# Designing an antibody Fv against a BolA family transcriptional regulator

The target was a BolA family transcriptional regulator from Hahellaceae.

Target sequence: MNLNQLKARQDELQHINIITNEGDIYLVEAAFADHTELLVNDNGSPRTYAGVYHVKESLESLRIPAYKLVFDSPYEEI

Starting Fv, with VH and VL each numbered sequentially: VH: QVQLVQSGSEVKKPGASVTVSCKASGYTFTGYAIHWVRQAPGQGLEWIGWINIDDGNTNYGQKFEDRVSMTRETSISTAYMELRSLRSDDTAVYYCLTIPFTSALGLPYWGQGTLVTVSS VL: DIQMTQSPSTLSASVGDRVTITCRASQTVYFFLAWYQQKPGKAPNILIYKARNVRNGVPARFSGGGSGTEFTLTISGLQPDDFATYYCQQIFDLPFTFGQGTKVEIK

Folding the sequences together gives this model.
């Protein structure tokens, strides 16, 4: 889903997952009751951020219930 | 389940045009782009272009910009690719594909392919 | 455009062999890489997405590795059904380009 679609569905949102691998690039997943959807650019490519601050700044106008930081790395389990 | 069903094979003469259709089901059609790819006999995969189904915006590979048009009809969940001024080296199988960025993080789904043969 | 380069272009192998196919990107695509198997007359069939995730229903002998600019597809214990052409595709930036393909043939 792109940012405009997320804005339109923000009342269905349970939380936002902020996904990173070793902190070099950040992705955003919108979590709903039965599925998740990656936040994409208007052209359908993955939307990326340099950090957690940039994610929160991008979404500051929305009513986000919670953010969850998810590490997609073999080291995040420790 | 995501499904893309394409129109049947076509035989065309040089200089003609062809339109290939791609009917989608099993997902929110307006939520994701449709990409078009072709494969000439014995060759690799070549990306042709992309259409954003939501707003109809397109992006074409430089090789195709002057000869291709991509459209969609959202009421019947169908995307279209027209290739004009056909030549013999346009003989290929043409595929549509979609990449729903869901919890699978970009699992691509392909149509069955449409053979277009261009011969005199 | 991000160029994707596969090696080798052709690989001869026997049933039971371990084979590794390499895909290199001209710039980082992070983990936005897919691997496909294609048999003659059929559409490409997705094996691996997100560089390392094996799609449900794909045999366990298939595995993916790497990130950034270098990726591998490994087949551990090659089977008769695995003689096919394999493609990588980056899905990070448009156009979503493909590698030129690797044909795995019977030795």
């Amino acid at each position: 889903m792109n940012l405009n679609q997320l804005k339109a569905r923000q009342d269905e949102l349970q939380h936002i997952n902020i996904i990173t691998n070793e902190g070099d690039i950040y992705l955003v997943e919108a979590a709903f009751a039965d599925h998740t959807e990656l936040l994409v650019n208007d052209n359908g490519s993955p939307r990326t951020y340099a950090g957690v601050y940039h994610v929160k700044e991008s979404l500051e106008s929305l009513r986000i219930p919670a953010y969850k930081l998810v590490f997609d790395s073999p080291y995040e389990e420790i | 389940q995501v499904q893309l069903v394409q129109s049947g094979s076509e035989v065309k003469k040089p200089g003609a045009s062809v339109t290939v259709s791609c009917k989608a089901s099993g997902y929110t059609f307006t939520g994701y782009a449709i990409h078009w790819v072709r494969q000439a006999p014995g060759q690799g995969l070549e990306w042709i272009g992309w259409i954003n189904i939501d707003d109809g915006n397109t992006n074409y590979g430089q090789k195709f910009e002057d000869r291709v048009s991509m459209t969609r009809e959202t009421s019947i969940s169908t995307a279209y690719m027209e290739l004009r001024s056909l030549r013999s080296d346009d003989t290929a199988v043409y595929y549509c594909l979609t990449i729903p960025f869901t919890s699978a993080l970009g699992l691509p789904y392909w149509g069955q392919g449409t053979l277009v043969t261009v011969s005199s | 455009d991000i160029q994707m380069t596969q090696s080798p272009s052709t690989l001869s192998a026997s049933v039971g062999d371990r084979v590794t196919i390499t895909c290199r990107a001209s710039q980082t695509v992070y983990f936005f890489l897919a691997w496909y198997q294609q048999k003659p007359g059929k559409a490409p069939n997705i094996l691996i997405y997100k560089a390392r995730n094996v799609r449900n229903g794909v045999p366990a002998r298939f595995s993916g590795g790497g990130s950034g600019t270098e990726f591998t597809l490994t087949i551990s214990g090659l089977q008769p059904d695995d003689f096919a052409t394999y493609y990588c595709q980056q899905i990070f930036d448009l156009p979503f380009t493909f590698g030129q393909g690797t044909k795995v043939e019977i030795k």

All structures and binding outcomes here were computed predictions, and none was measured experimentally.

## Step 1: VH Gly31Ser/Ala104His and VL Phe31Lys

This variant was predicted to perform on par with the running best, the starting Fv. In CDR-L1, VL Lys31 traded hydrophobic contact with target Leu27 for a salt bridge to target Asp72, perhaps an even exchange. Neither new VH residue held a steady contact, and nothing was kept.

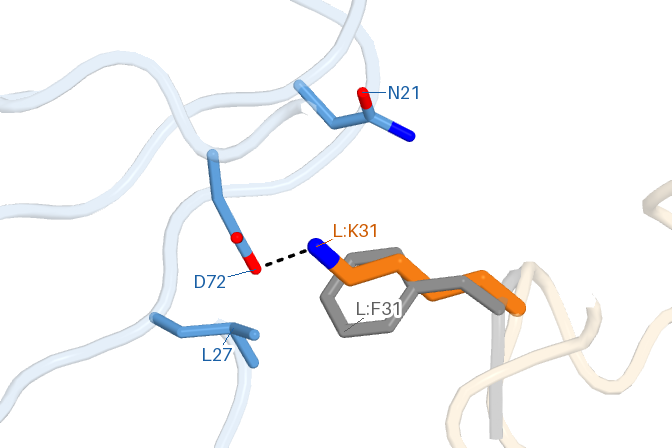
VL Phe31Lys, with the old side chain in gray, the new in orange and target Asn21, Leu27 and Asp72 in blue. Only one of the repeated predictions is pictured each time, with dashes for its possible hydrogen bonds; a bond that most other predictions lack is treated as absent in the text.

## Step 2: VH Trp50Phe and VL Phe32Trp/Leu94Lys

Predicted binding with these mutations worsened sharply, and the complex could not be modelled reliably. VH Trp50 and VL Leu94 had both rested against target Asn43, and VL Phe32 against target Leu27 and Pro46. Resizing rings and adding a charge may have spoiled that fit, though no single mutation could be blamed.

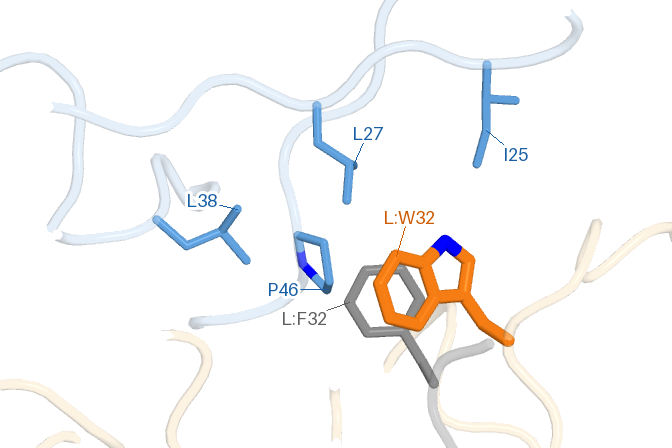
VL Phe32Trp with target Ile25, Leu27, Leu38 and Pro46.

## Step 3: VH Gly31Tyr

Given Gly31Tyr, the variant was expected to roughly equal the running best. In CDR-H1, the glycine had only grazed target Gln5, whereas the tyrosine lay against target Met1, Gln5 and Glu37 and hydrogen-bonded to the helical Arg9. These added contacts brought no evident benefit, so the glycine stayed.

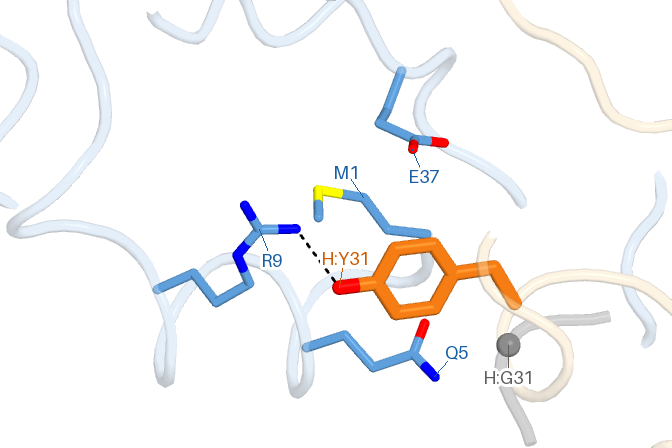
VH Gly31Tyr with target Met1, Gln5, Arg9 and Glu37.

## Step 4: VH Ser103Asn and VL Phe31Lys/Arg52Lys

Against the target, this variant performed better in the prediction, becoming the running best. In CDR-H3, VH Asn103 preserved the serine's main-chain pairing with the target strand at Thr36, added a hydrogen bond to that residue's backbone and touched target Tyr75. VL Lys31 again left target Leu27 for a salt bridge with Asp72, while VL position 52 had no steady contact before or after. An amide suits exposed strand backbone, making the asparagine a plausible contributor, but its effect was not isolated.

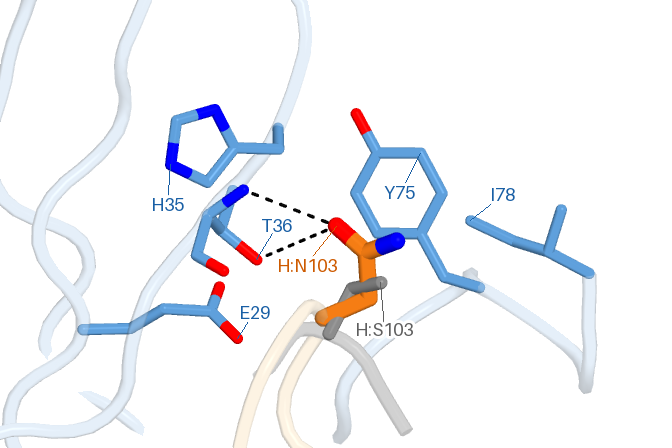
VH Ser103Asn with target Glu29, His35, Thr36 and Tyr75.

## Step 5: VH Asn52Tyr/Leu107Gln and VL Ile91Thr

Modelled binding deteriorated greatly with this set, leaving no trustworthy pose. VH Asn52 had hydrogen-bonded to the backbone of target Asp42, VH Leu107 had leaned on target Glu77, and VL Ile91 had brushed target Pro46. The tyrosine may have been too bulky for the original pose, but the new polar residues could also have contributed.

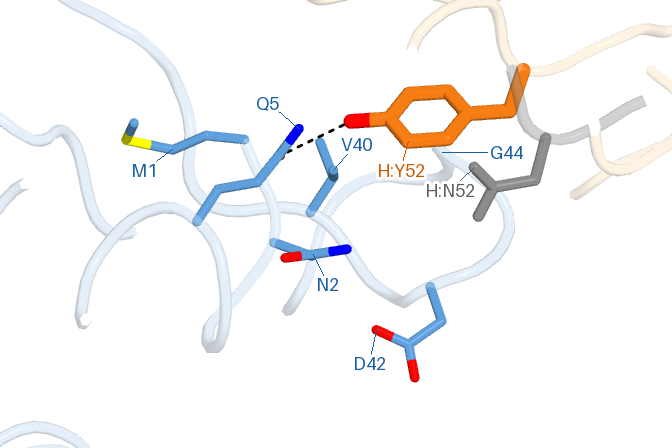
VH Asn52Tyr with target Gln5, Val40, Asp42 and Gly44.

## Step 6: VH Phe101Ser/Leu105Arg/Leu107Arg

This CDR-H3 variant was expected to fall far short of the running best and had no dependable pose. VH Phe101 had paired with the backbone of target Leu38 while contacting Leu38 and Pro46, and the leucines had lain along target Glu76 and Glu77. Arginine might seem suited to those glutamates, but any attraction probably could not offset the lost hydrophobic side chains.

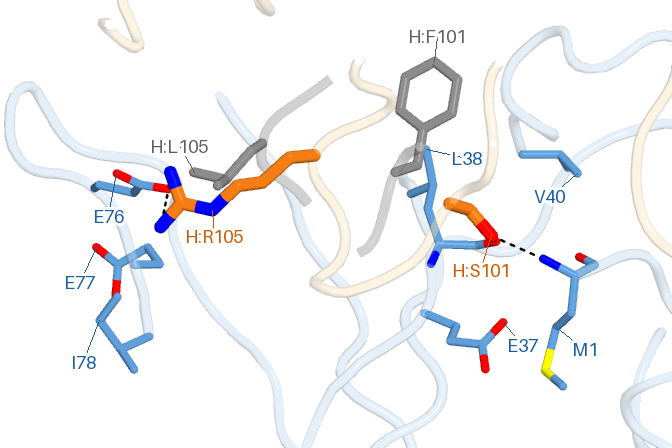
VH Phe101Ser/Leu105Arg with target Leu38, Val40, Glu76 and Glu77.

## Step 7: VH Tyr32Phe and VL Phe92Tyr/Leu94Met

These mutations were predicted to perform worse than the running best. Without its hydroxyl, VH position 32 lost a faint contact with target Glu37. In CDR-L3, Tyr92 only skimmed target Ser45, Pro46 and Thr48, where phenylalanine had sat firmly against Thr48. VL Met94 kept the contact with target Asn43, so the aromatic swaps seemed likelier causes.

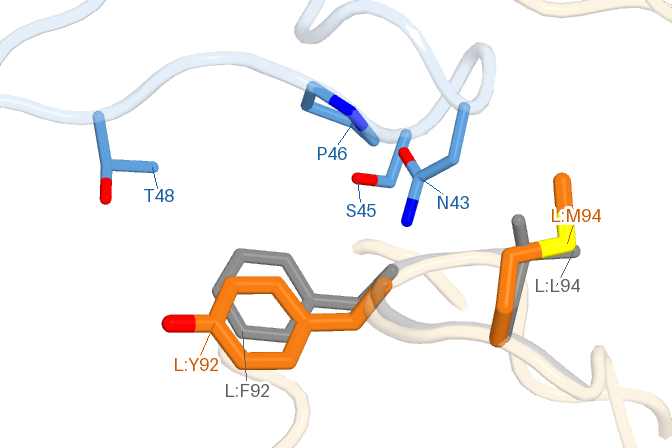
VL Phe92Tyr/Leu94Met with target Asn43, Ser45, Pro46 and Thr48.

## Step 8: VH Ala104Leu and VL Arg55Lys/Ile91Leu

Computed binding worsened with this combination. VH Leu104 reached target Ile19 and Glu29 but lacked the alanine's backbone hydrogen bond to Glu29. In CDR-L2, Lys55 lost the arginine's salt bridge to target Glu77, suggesting that reach and geometry mattered as well as charge. VL position 91 still only brushed target Pro46.

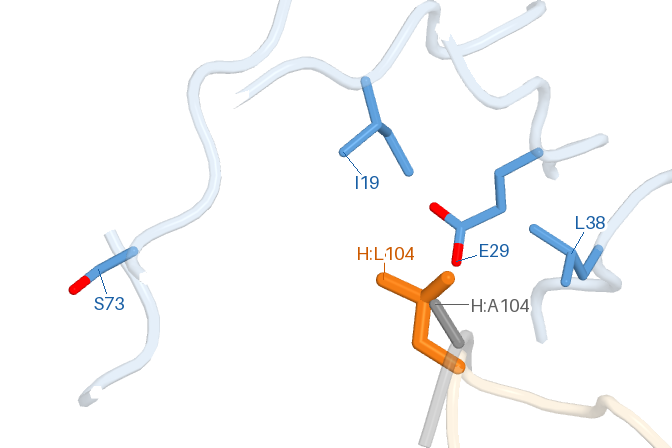
VH Ala104Leu with target Ile19, Glu29, Leu38 and Ser73.

## Step 9: VH Asn103Val/Leu105Lys and VL Ile91Val

The variant was expected to bind far less well than the running best. VH Val103 lost the hydrogen bonds to target Thr36 and the contact with Tyr75, while VH Lys105 let go of target Glu76 and Glu77. The VL Arg55 salt bridge also disappeared, and VL position 91 remained marginal. A new contact between VH Ala33 and target Asn43 apparently could not compensate for this part of CDR-H3 disengaging.

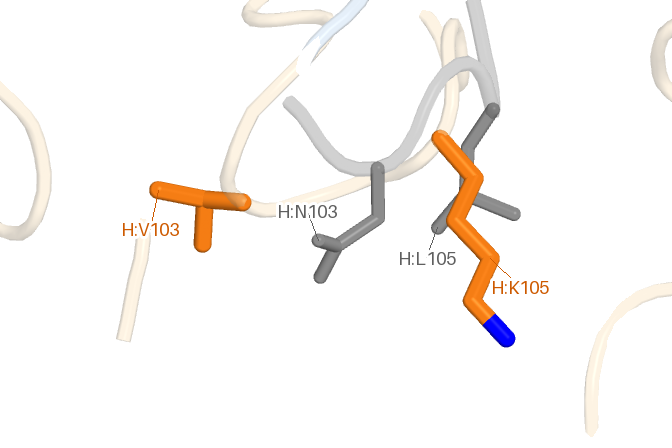
VH Asn103Val/Leu105Lys, with the old binder laid onto the new pose and no target residue near enough to draw.

## Step 10: VH Phe101Tyr

Against the target, Phe101Tyr performed worse than the running best in the prediction. The ring still met target Leu38 and Pro46 and now reached Val40, but the main-chain hydrogen bond to Leu38 was gone. In this background, accommodating the hydroxyl may have pulled the loop off the strand.

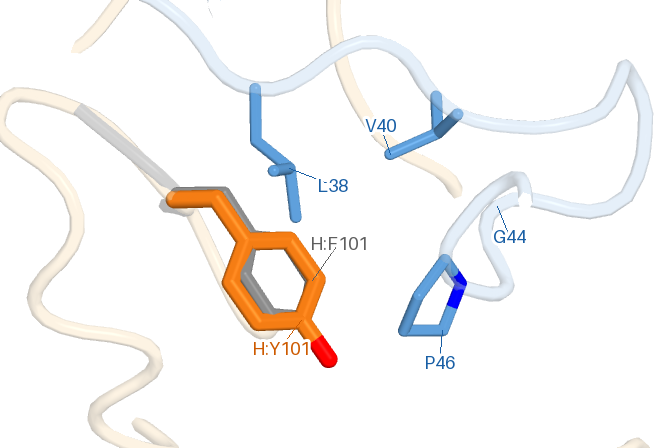
VH Phe101Tyr with target Leu38, Val40, Gly44 and Pro46.

## Step 11: VL Phe32Glu

Predicted binding with Phe32Glu collapsed, and no credible pose emerged. The phenylalanine had covered target Leu27 and Pro46. Glutamate removed that ring and brought a negative charge to a nonpolar patch on an already acidic target, either of which could explain the loss.

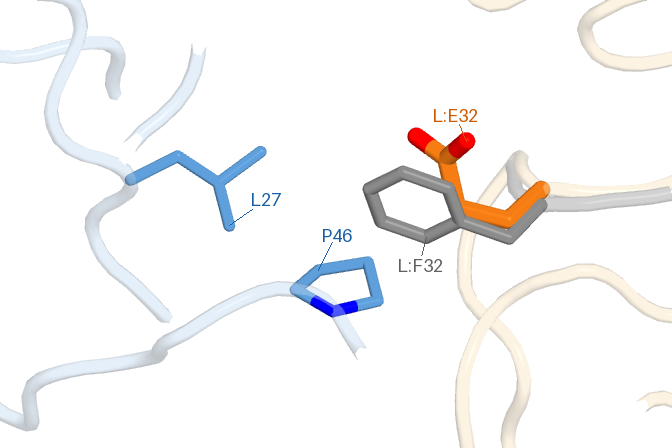
VL Phe32Glu laid onto the earlier design's pose, with target Leu27 and Pro46.

## Step 12: VH Pro100Leu

Given Pro100Leu, the variant was expected to match the running best. Neither residue engaged the target steadily, and CDR-H3 apparently tolerated losing the proline's rigidity. The mutation was not kept.

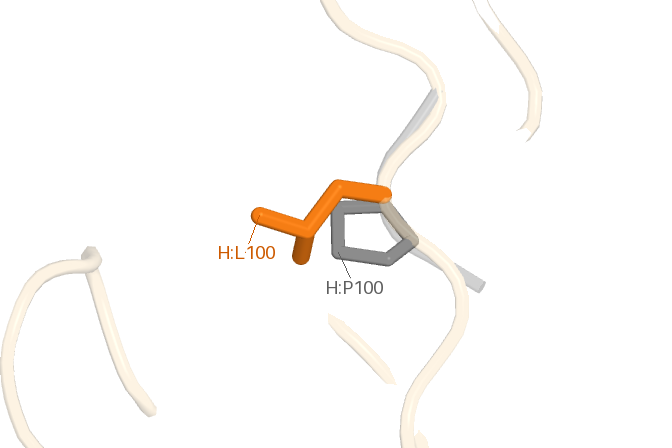
VH Pro100Leu, with no target residue near enough to draw.

## Step 13: VH Gly31Ser/Phe101Tyr and VL Leu94Val

This variant was predicted to outperform the running best and replaced it. Where glycine had only grazed the target, VH Ser31 met Met1 and formed a main-chain hydrogen bond with Asn2. VH Tyr101 exchanged target Pro46 for Val40, this time retaining the backbone bond to Leu38, and VL Val94 stayed against target Asn43.

Nearby, VH Tyr32 gained contact with target Met1, VH Ala33 met target Asn43, and VH His35 hydrogen-bonded to the Asn43 backbone, although VH Asn52 lost its bond to target Asp42. Since Phe101Tyr had been unfavorable alone and Gly31Ser had belonged to a neutral set, the gain probably depended on context. The smaller valine may have let the target's Asn43 loop settle differently.

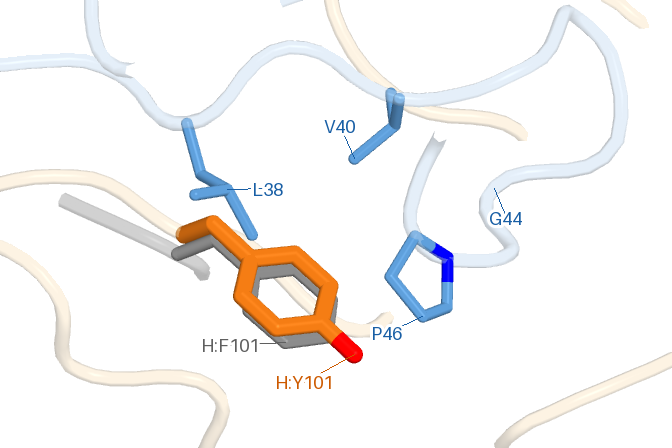
VH Phe101Tyr with target Leu38, Val40, Gly44 and Pro46.

## Step 14: VL Phe92Trp

Modelled binding with Phe92Trp worsened greatly. The indole kept target Thr48 and added Ile25 and Pro46, but VH Thr102 lost its hydrogen bond and packing with target Glu37. The larger ring may have shifted the Fv enough to loosen CDR-H3.

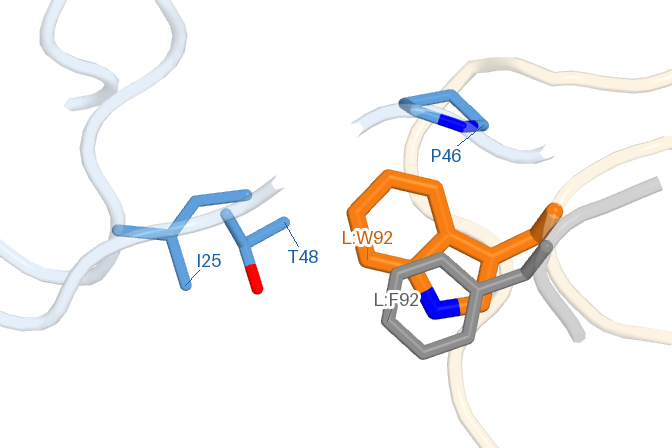
VL Phe92Trp with target Ile25, Pro46 and Thr48.

## Step 15: VH Ser31Asn/Asn52Tyr/Thr102Ser

These mutations were expected to leave the variant far behind the running best, and the pose shifted. VH Asn31 left target Met1 and Asn2 to hydrogen-bond with target His35, while VH Tyr52 moved from target Asp42 to Gln5 and Glu37. VH Ser102 merely brushed target Glu29 and Thr36, where threonine had held His35 and Glu37. VH Tyr32 also lost target Met1 and Glu37. The new bonds seemed a poor substitute for the original arrangement.

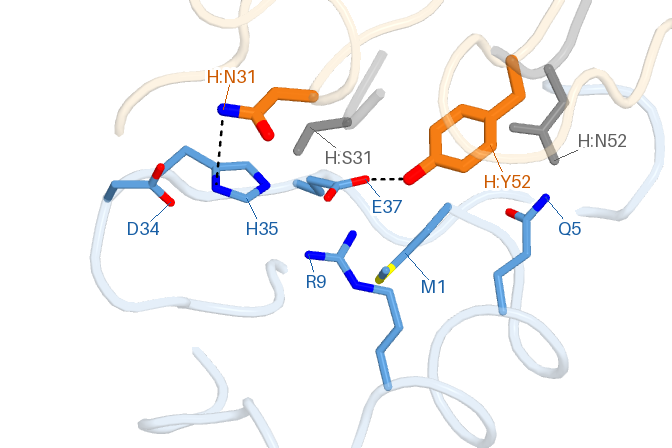
VH Ser31Asn/Asn52Tyr, with the old binder laid onto the new pose, near target Gln5, His35 and Glu37.

## Step 16: VH Ser31Ile and VL Phe92Trp/Asp93Glu

In the prediction, this variant performed far worse than the running best. VH Ile31 kept target Met1 but lost the backbone bond to Asn2, and VH Tyr32 released target Met1 and Val40. VL Trp92 spread from target Thr48 onto Ile25, Leu27 and Pro46, while VL position 93 still only grazed target Ser45. Hydrogen bonds gained by VH Asn52 and Asn103, to target Asp42 and Thr36 respectively, did not compensate. Given step 14, the tryptophan could have accounted for much of the loss.

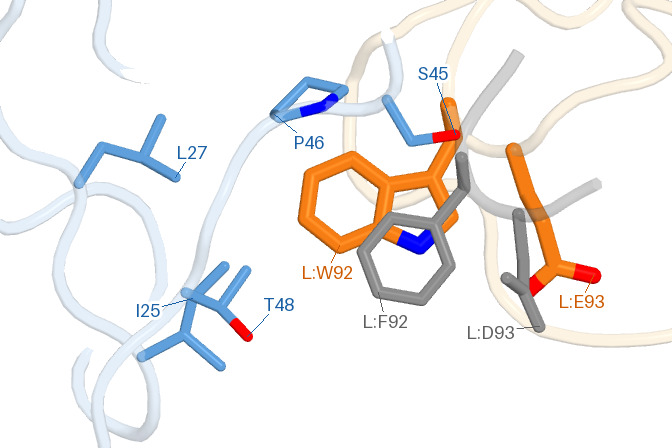
VL Phe92Trp/Asp93Glu with target Ile25, Leu27, Ser45, Pro46 and Thr48.

## Step 17: VH Leu107Ile

Predicted binding with Leu107Ile improved, and the variant became the running best. The leucine had by then no steady target contact, and the isoleucine only brushed target Glu77. So faint a contact did not explain the gain, although β-branching might have steadied CDR-H3.

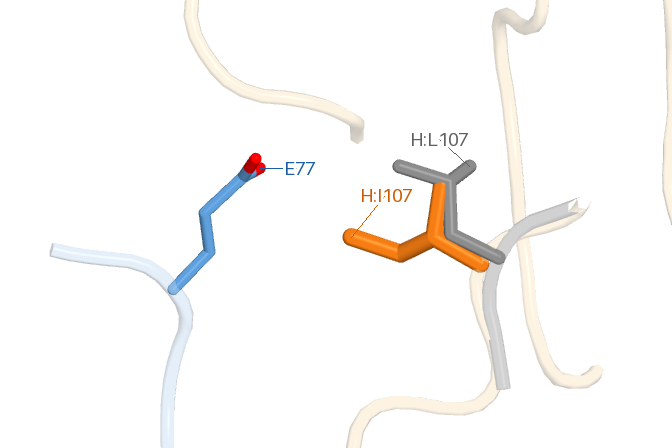
VH Leu107Ile with target Glu77.

## Step 18: VL Val94Ala

Given Val94Ala, the variant was expected to equal the running best. Alanine still touched target Asn43, and VL Phe96 gained a contact with target Gly44. The position seemed to need little bulk, but with no improvement the valine stayed.

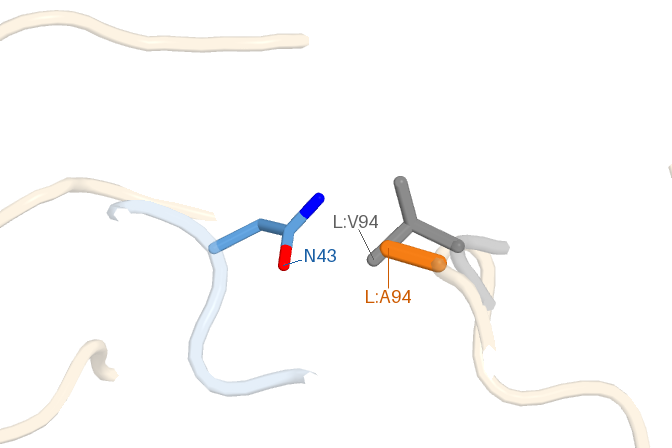
VL Val94Ala with target Asn43.

## The resulting Fv

The best design overall came from step 17 and carried VH Gly31Ser/Phe101Tyr/Ser103Asn/Leu107Ile and VL Phe31Lys/Arg52Lys/Leu94Val. It was predicted to bind far better than the starting Fv, with a confidently modelled interface.

Final sequence: VH: QVQLVQSGSEVKKPGASVTVSCKASGYTFTSYAIHWVRQAPGQGLEWIGWINIDDGNTNYGQKFEDRVSMTRETSISTAYMELRSLRSDDTAVYYCLTIPYTNALGIPYWGQGTLVTVSS VL: DIQMTQSPSTLSASVGDRVTITCRASQTVYKFLAWYQQKPGKAPNILIYKAKNVRNGVPARFSGGGSGTEFTLTISGLQPDDFATYYCQQIFDVPFTFGQGTKVEIK

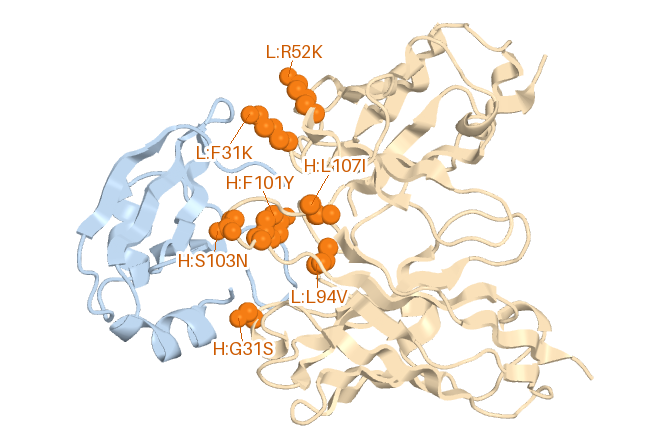
The final complex, with the target in pale blue, the binder in pale orange and side chains that differ from the start as orange spheres.

## What this target wanted from a binder

The predictions favored a CDR-H3 hydrogen-bonded along the target strand from Thr36 to Leu38. That meant an aromatic at VH 101 with its backbone bond intact, threonine at VH 102 for target Glu37, and asparagine at VH 103 for target Thr36. Isoleucine was preferred to leucine at VH 107.

Phenylalanine was favored at VL 32, over target Leu27 and Pro46, and at VL 92, against target Thr48. VH Ser31 and Tyr32 held the target's N-terminus, while VH Ala33, His35 and Trp50 and a small aliphatic residue at VL 94 surrounded target Asn43. Positive charge fitted where it formed salt bridges, from VL Lys31 to target Glu22 and Asp72 and from VL Arg55 to target Glu77.

The clearest things to avoid were glutamate at VL 32 and tryptophan at VL 92, each very costly alone in the predictions. Tyrosine at VH 52 and basic replacements for VH Leu105 also accompanied large predicted losses, though only in combinations. Overall, the predictions favored preserving the hydrogen-bond network over adding contacts with larger side chains.